The target is an ANTAR domain-containing protein from Streptomyces.

Target sequence: MRSEAEDIAGRPGTVAEPQPAPAVPDREERLRLLQEEIAQLRHAIASRPVIDQARGILMATHCCTSEEAWAILREASQLSNTKLRLVATALVTGTRPDAPPPPPPIRTALRAALAHHLPEA

Starting binder: MSKKTILKSLKNFARWAKAQQLGLPPPKFVEEVSEEEGLEALEFLKKVYKKNPWMSEIVEELEEKLKKA

Co-folded model of the target and the binder:
Amino acid sequence: MRSEAEDIAGRPGTVAEPQPAPAVPDREERLRLLQEEIAQLRHAIASRPVIDQARGILMATHCCTSEEAWAILREASQLSNTKLRLVATALVTGTRPDAPPPPPPIRTALRAALAHHLPEA
Amino acid sequence: MSKKTILKSLKNFARWAKAQQLGLPPPKFVEEVSEEEGLEALEFLKKVYKKNPWMSEIVEELEEKLKKA
């Protein structure tokens, strides 16, 4: 009867087994980025009615094109560090007959974006 | 800024304000606006926004632009 200790000592994997190239972290990072993009797109779709309303208000109140209105809203969002939907909501809400003005950071950002994109004639 | 552009802005602003008050969806933008329509819109906006300082300022700016046109 031969000794079994030599035959199947149960060595864990080879000591010098190379680690595979880290392609897996690249995939996990891509999945995370895609999941973030999907979440952002779903949020944008749900927010479209109020953003479209805000663009229309800017076009009517400031005599600008739809592309200019979009750029103004986007810049106002960036300047106020506030999500685009919330900037648009504050603008739309502020157009009610008795509404309080939008929060000061949003008002200031809107004024700056308007001045930047629509210089005085 | 052309008088035609200012009248168009006034009309579309008034149309939007009316829809908002009635709980209706935002109306489509109209491109052709007569002087009479624009002046009616201006008077409507003054009445609607007399208690809203931010919007009143915008309405006053449009009125001043119209006077200069």

However plausible they look, all the structures and binding effects described here are computed, not measured.

## Candidate 1: position 62

The mutation is Leu62→Glu in the binder's third helix, where leucine grazes target Thr61 and Cys63. The complex is predicted to form less readily than with the starting design, which remains the incumbent. Glutamate brushes only Thr61, and the losses include binder Ile58's contact with that threonine and Met1's with Cys63. A carboxylate may be awkward beside this uncharged patch.

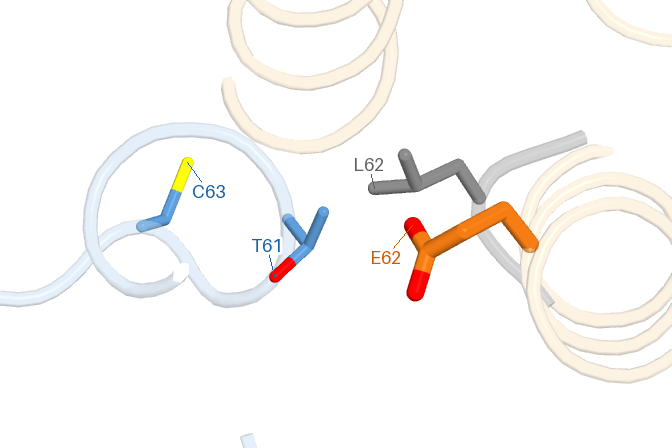
Leu62→Glu near target Thr61 and Cys63, with the old side chain gray, the new one orange and target residues blue. In every panel, a dashed line is a polar contact in that particular model; some don't hold up in repeat predictions, and the text doesn't count them.

## Candidate 2: positions 13, 26, 48 and 52

This candidate combines Phe13→Val, Pro26→Val, Val48→Glu and Asn52→Leu. Binder Phe13 rests on target Thr61, Pro26 on Gln53 and Val48 on Pro97, while Asn52 hydrogen-bonds to the backbone of Gly94 and Arg96. In this model, the set leaves the binder far worse at binding. No reliable pose emerges. Leucine's side chain cannot make asparagine's hydrogen bonds, but the blame cannot be assigned to one mutation.

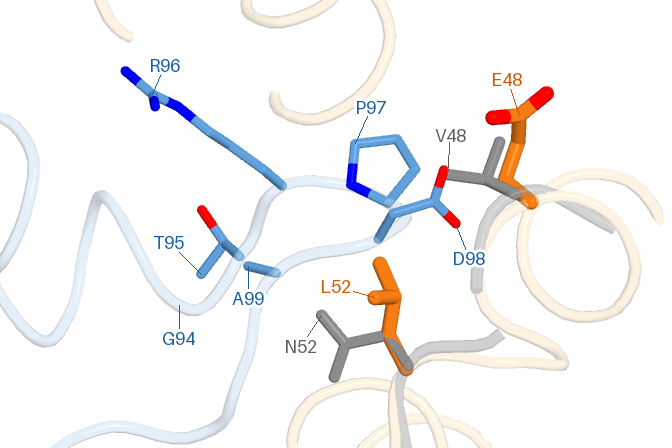
Asn52→Leu and Val48→Glu near target Gly94 to Ala99, with the variant laid onto the earlier pose.

## Candidate 3: position 48

Val48→Ala shortens a side chain in the binder's second helix that leans on target Pro97. With alanine in place, the binder is predicted to roughly match the incumbent, which stays. Alanine only just reaches Pro97, so valine's contact probably contributes little.

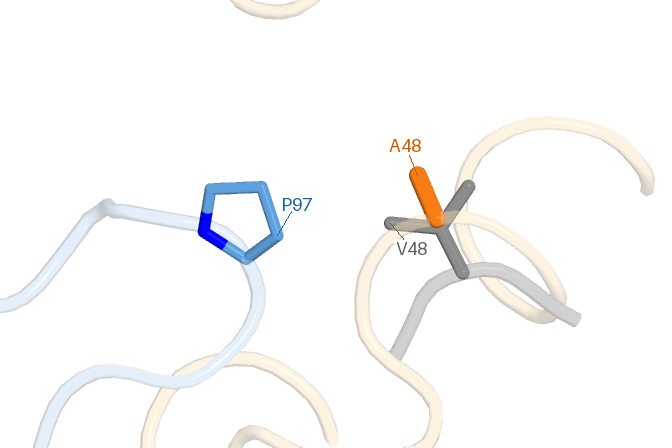
Val48→Ala beside target Pro97.

## Candidate 4: positions 9, 16, 29 and 49

The mutations are Ser9→Val, Trp16→Phe, Phe29→Ala and Tyr49→Arg. Binder Ser9 hydrogen-bonds to the target's Ala60 backbone, Trp16 lies against Ile57 and Thr95, and Phe29 covers Met59 and Ala60. Tyr49 bonds to the Thr95 backbone and rests on Thr95 and Pro97. The modelled association deteriorates sharply, leaving no trustworthy pose. Removing a hydroxyl and altering several aromatics probably disturbs too much at once.

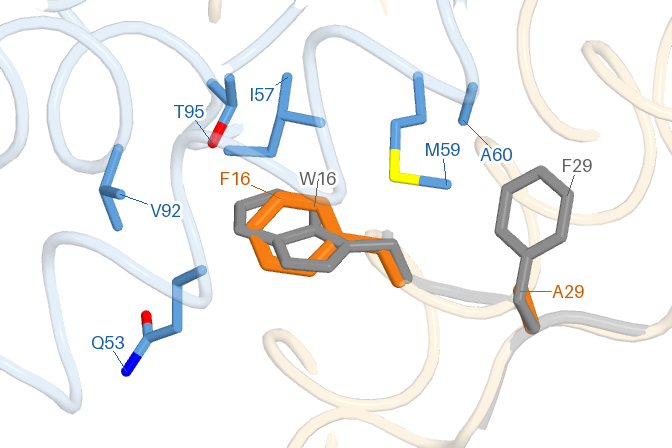
Trp16→Phe and Phe29→Ala, laid onto the earlier pose, near target Ile57, Met59, Ala60 and Thr95.

## Candidate 5: position 49

Tyr49→Trp enlarges the binder loop residue that lies on target Thr95 and Pro97 and bonds to the Thr95 backbone. The binder is predicted to hold on far more loosely than the incumbent. Tryptophan preserves those interactions, but binder Val48 loses Pro97 and Phe29 loses Met59. The larger ring may shift the binder's seating, though the contacts hardly explain so large a drop.

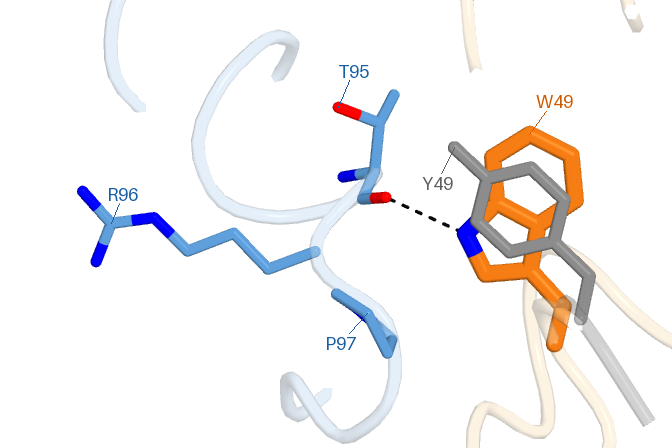
Tyr49→Trp beside target Thr95, Arg96 and Pro97.

## Candidate 6: position 26

Pro26→Val replaces a binder loop proline resting against target Gln53. The complex is predicted to form about as readily, and the incumbent stands. Valine makes the same contact, so the proline ring seems dispensable, and this mutation alone is unlikely to explain candidate 2.

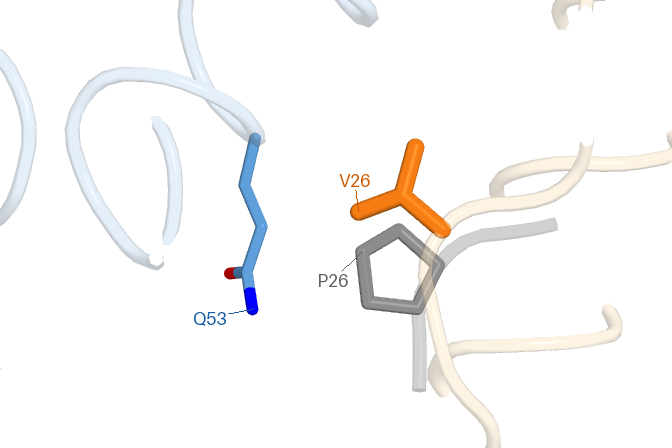
Pro26→Val beside target Gln53.

## Candidate 7: position 20

Gln20→Trp changes a residue in the binder's first helix that hydrogen-bonds to target Thr95 and the Val92 backbone, and touches Arg96. In this model, the binder appears no better or worse at binding, so glutamine stays. Tryptophan gives up the hydrogen bonds and lies against Val92 and Arg96, while binder Ser9 gains contact with Cys63. The broad ring may repay in packing what it loses in polar bonding.

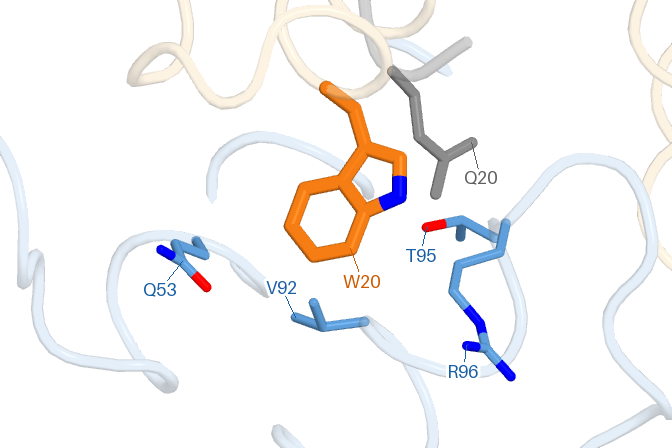
Gln20→Trp among target Gln53, Val92, Thr95 and Arg96.

## Candidate 8: position 26

Pro26→Leu puts a longer side chain where the binder's proline meets target Gln53. The candidate is predicted to perform about as well as the incumbent and is not carried forward. Like valine, leucine keeps the Gln53 contact, suggesting that various aliphatic side chains serve here.

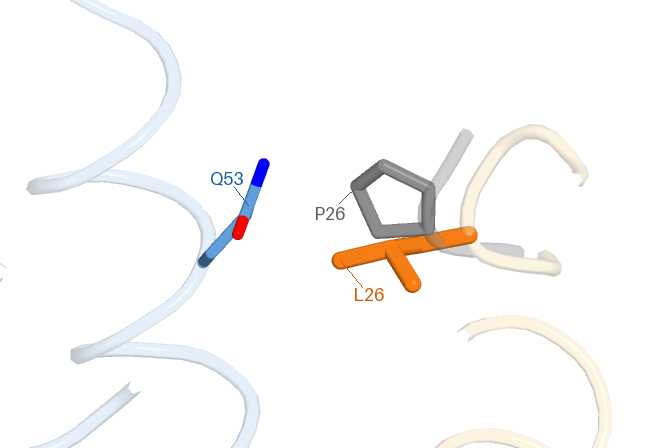
Pro26→Leu beside target Gln53.

## Candidate 9: positions 1, 12, 52 and 62

Here Met1→Pro, Asn12→Gln, Asn52→Ser and Leu62→Arg come together. Binder Met1 touches target Cys63, Asn12 skims Ala60, Asn52 bonds to the Gly94 and Arg96 backbone, and Leu62 grazes Thr61 and Cys63. The computed association deteriorates. Pro1 meets target Glu120 instead, Gln12 settles on Ala60, and Arg62 bonds to the Thr61 backbone and touches His62. Ser52, however, only brushes Pro97, and binder Ile58 loses Thr61. Serine may be too short to replace asparagine, though its effect is not isolated.

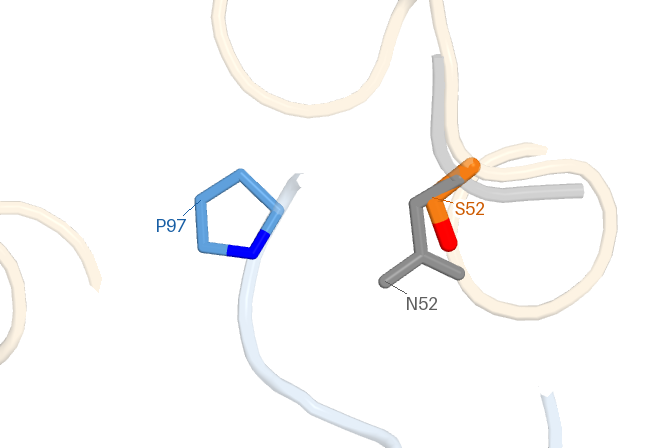
Asn52→Ser near target Pro97, with the old binder laid onto the new pose.

## Candidate 10: positions 9, 13, 20 and 29

The mutations are Ser9→Ala, Phe13→Tyr, Gln20→Leu and Phe29→Ile. Binder Ser9 bonds to the target's Ala60 backbone, Phe13 rests on Thr61, Gln20 bonds to Val92 and Thr95, and Phe29 covers Met59 and Ala60. The predicted grip is far looser than the incumbent's. Tyr13 spreads across target Ile57, Ala60 and Thr61, but Ala9, Leu20 and Ile29 make only glancing contacts. Lost hydrogen bonds and thinner packing may together outweigh the tyrosine's reach.

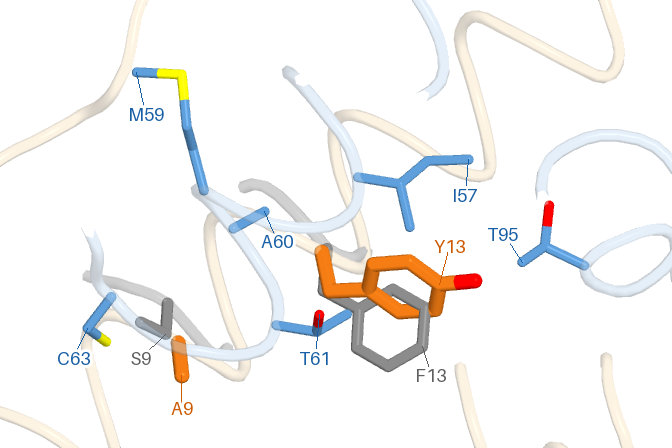
Phe13→Tyr and Ser9→Ala near target Ile57, Ala60, Thr61 and Cys63.

## Candidate 11: positions 48, 49, 51 and 52

Val48→Arg, Tyr49→Ala, Lys51→Leu and Asn52→Thr remodel the end of the binder's second helix and the following loop. Val48 and Tyr49 lean on target Pro97, Lys51 skims Pro97 and Asp98, and Tyr49 and Asn52 bond to the backbone from Gly94 to Arg96. The complex is predicted to form much less readily, with no dependable pose. The set probably strips away the binder's hold on this stretch of the target.

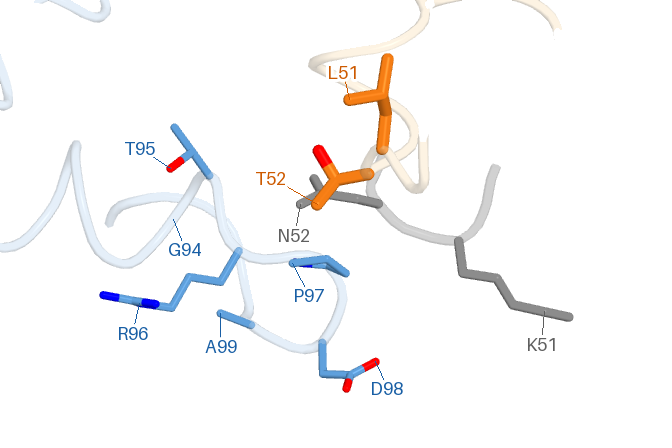
Asn52→Thr and Lys51→Leu near target Gly94 to Ala99.

## Candidate 12: position 61

Glu61→Lys reverses a charge in the binder's third helix, at a position with no steady target contact. In this model, it leaves the binder better at binding, and the candidate becomes the incumbent. Lysine also stays clear of the target, but binder Pro25 gains contact with Ile45, and Trp54 with Pro101. The effect is presumably indirect, perhaps through charge interactions within the binder; the contacts do not settle it.

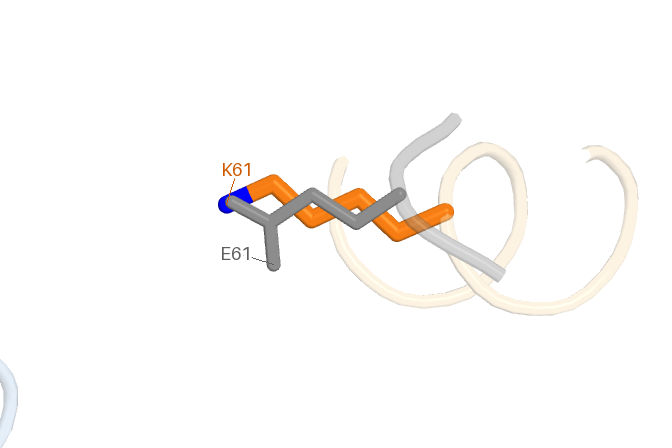
Glu61→Lys, with no target residue close enough to draw.

## Candidate 13: positions 13, 16, 28 and 50

Phe13→Leu, Trp16→Phe, Lys28→Glu and Lys50→Pro are made on the Lys61 design. There, binder Phe13 rests on target Ala60 and Thr61, Trp16 lies against Ile57, Val92 and Thr95, and neither lysine steadily touches the target. The candidate is predicted to outperform the incumbent and replaces it, carrying all four mutations forward.

Leu13 keeps phenylalanine's contacts, while Phe16 sits over target Gly56, Ile57 and Ala60. Binder Ser9 now bonds to the Met59 backbone, and Pro26 reaches Ile57. Glu28 brushes target Arg48, a suitable charge pairing, and Pro50 stays off the interface. Smaller side chains may let the first helix nestle against the flat glycine and alanine surface, but no single mutation can take the credit. Evidently Trp16→Phe, also present in candidate 4, is acceptable in this company.

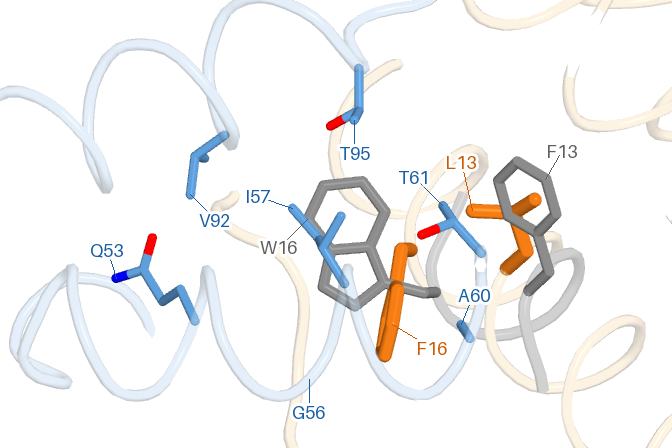
Trp16→Phe and Phe13→Leu near target Gly56, Ile57, Ala60 and Thr61.

## Candidate 14: positions 9, 20, 28 and 54

The mutations are Ser9→Ala, Gln20→Val, Glu28→Thr and Trp54→Phe. Binder Ser9 and Gln20 bond to the target backbone at Met59 and Val92 respectively, Glu28 brushes Arg48, and Trp54 sits among Leu91, Gly94, Pro101 and Pro102. The predicted association deteriorates badly. Ala9 and Val20 cannot make those bonds, Thr28 leaves Arg48, and Phe54 trades Gly94 for Arg107. Binder Leu13 and Phe16 also lose Ala60, suggesting that the first helix is less well seated.

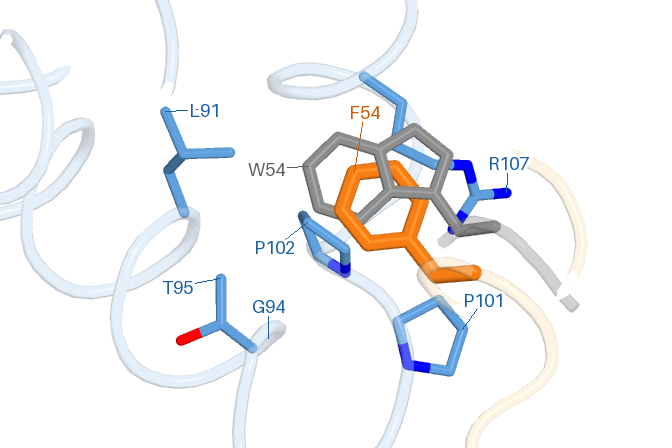
Trp54→Phe among target Leu91, Gly94, Pro101, Pro102 and Arg107.

## Candidate 15: position 24

Leu24→Ile alters a binder loop residue that lies against target Arg42. The binder is expected to hold on more loosely than the incumbent, so leucine stays. Isoleucine has no steady target contact, binder Pro26 loses Ile57 and Val92, and Ser9 loses its Met59 bond. Branching closer to the backbone may reshape the loop.

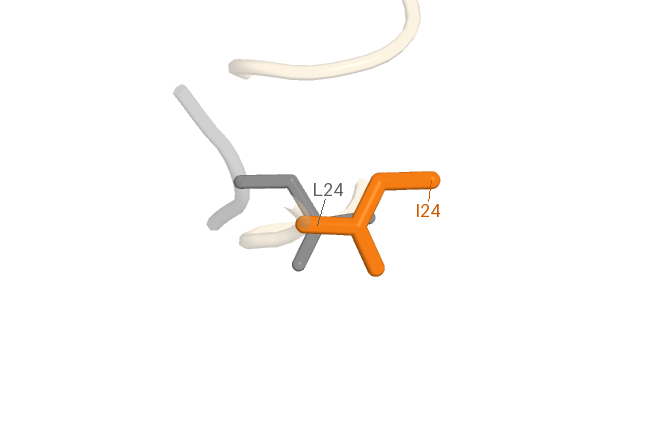
Leu24→Ile, with the old binder laid onto the new pose and no target residue close enough to draw.

## Candidate 16: position 49

Tyr49→Ile removes the binder ring that lies on target Thr95 and Pro97, along with its bond to the Thr95 backbone. The complex is predicted to form less readily, and the incumbent stands. Isoleucine fails to engage the target, binder Ser9 loses its Met59 bond, and Leu13 loses Thr61. Taken with the tryptophan result, this suggests a site suited to tyrosine's particular shape and hydroxyl.

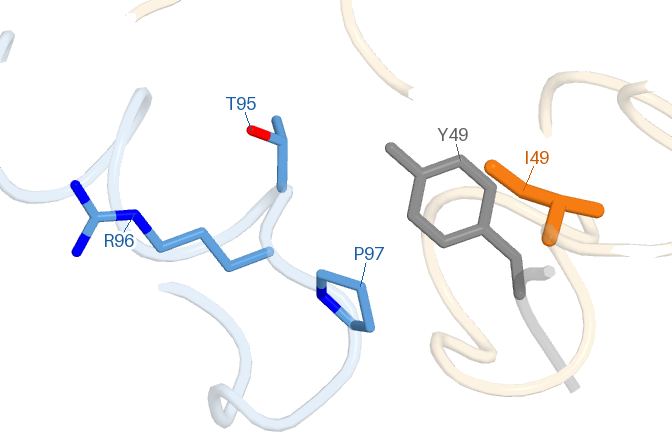
Tyr49→Ile near target Thr95, Arg96 and Pro97.

## What the target wants

The best design is candidate 13, predicted to bind far better than the start, with a confidently modelled interface. It carries Phe13→Leu, Trp16→Phe, Lys28→Glu, Lys50→Pro and Glu61→Lys.

Final binder: MSKKTILKSLKNLARFAKAQQLGLPPPEFVEEVSEEEGLEALEFLKKVYPKNPWMSEIVEKLEEKLKKA

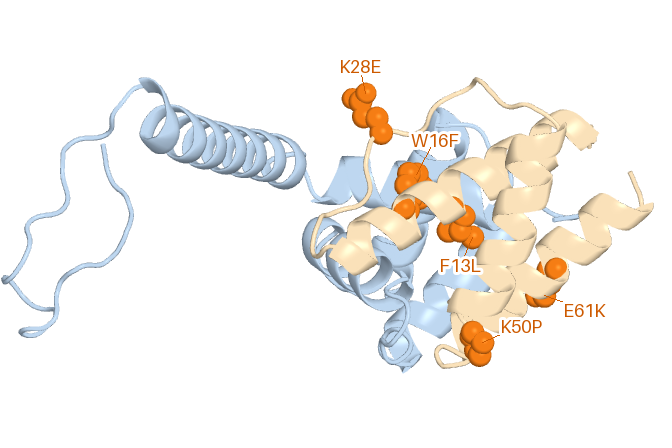
The final complex, with the target pale blue, the binder pale orange and side chains that differ from the start as orange spheres.

Along the target helix from Gly56 to Thr61, the predictions favor a close hydrophobic covering from binder Leu13, Phe16, Phe29 and Ile58, with the small hydroxyl of Ser9 bonding to the backbone. Around target Leu91 to Pro102, they favor Tyr49 and Asn52 as backbone hydrogen-bond partners, with Trp54 and Met55 supplying nonpolar bulk. The cases for Ser9, Phe29, Asn52 and Trp54 rest on contacts and grouped mutations, whereas Tyr49 and Leu24, the latter against target Arg42, are supported by single changes. Away from the interface, lysine is favored over glutamate at binder position 61.

The binder has some latitude: position 26 accepts valine or leucine, 48 alanine and 20 tryptophan, each without predicted gain. The predictions argue against tryptophan or isoleucine at 49, isoleucine at 24, glutamate at 62, and sets of mutations that remove the binder's hydrogen bonds to the target backbone.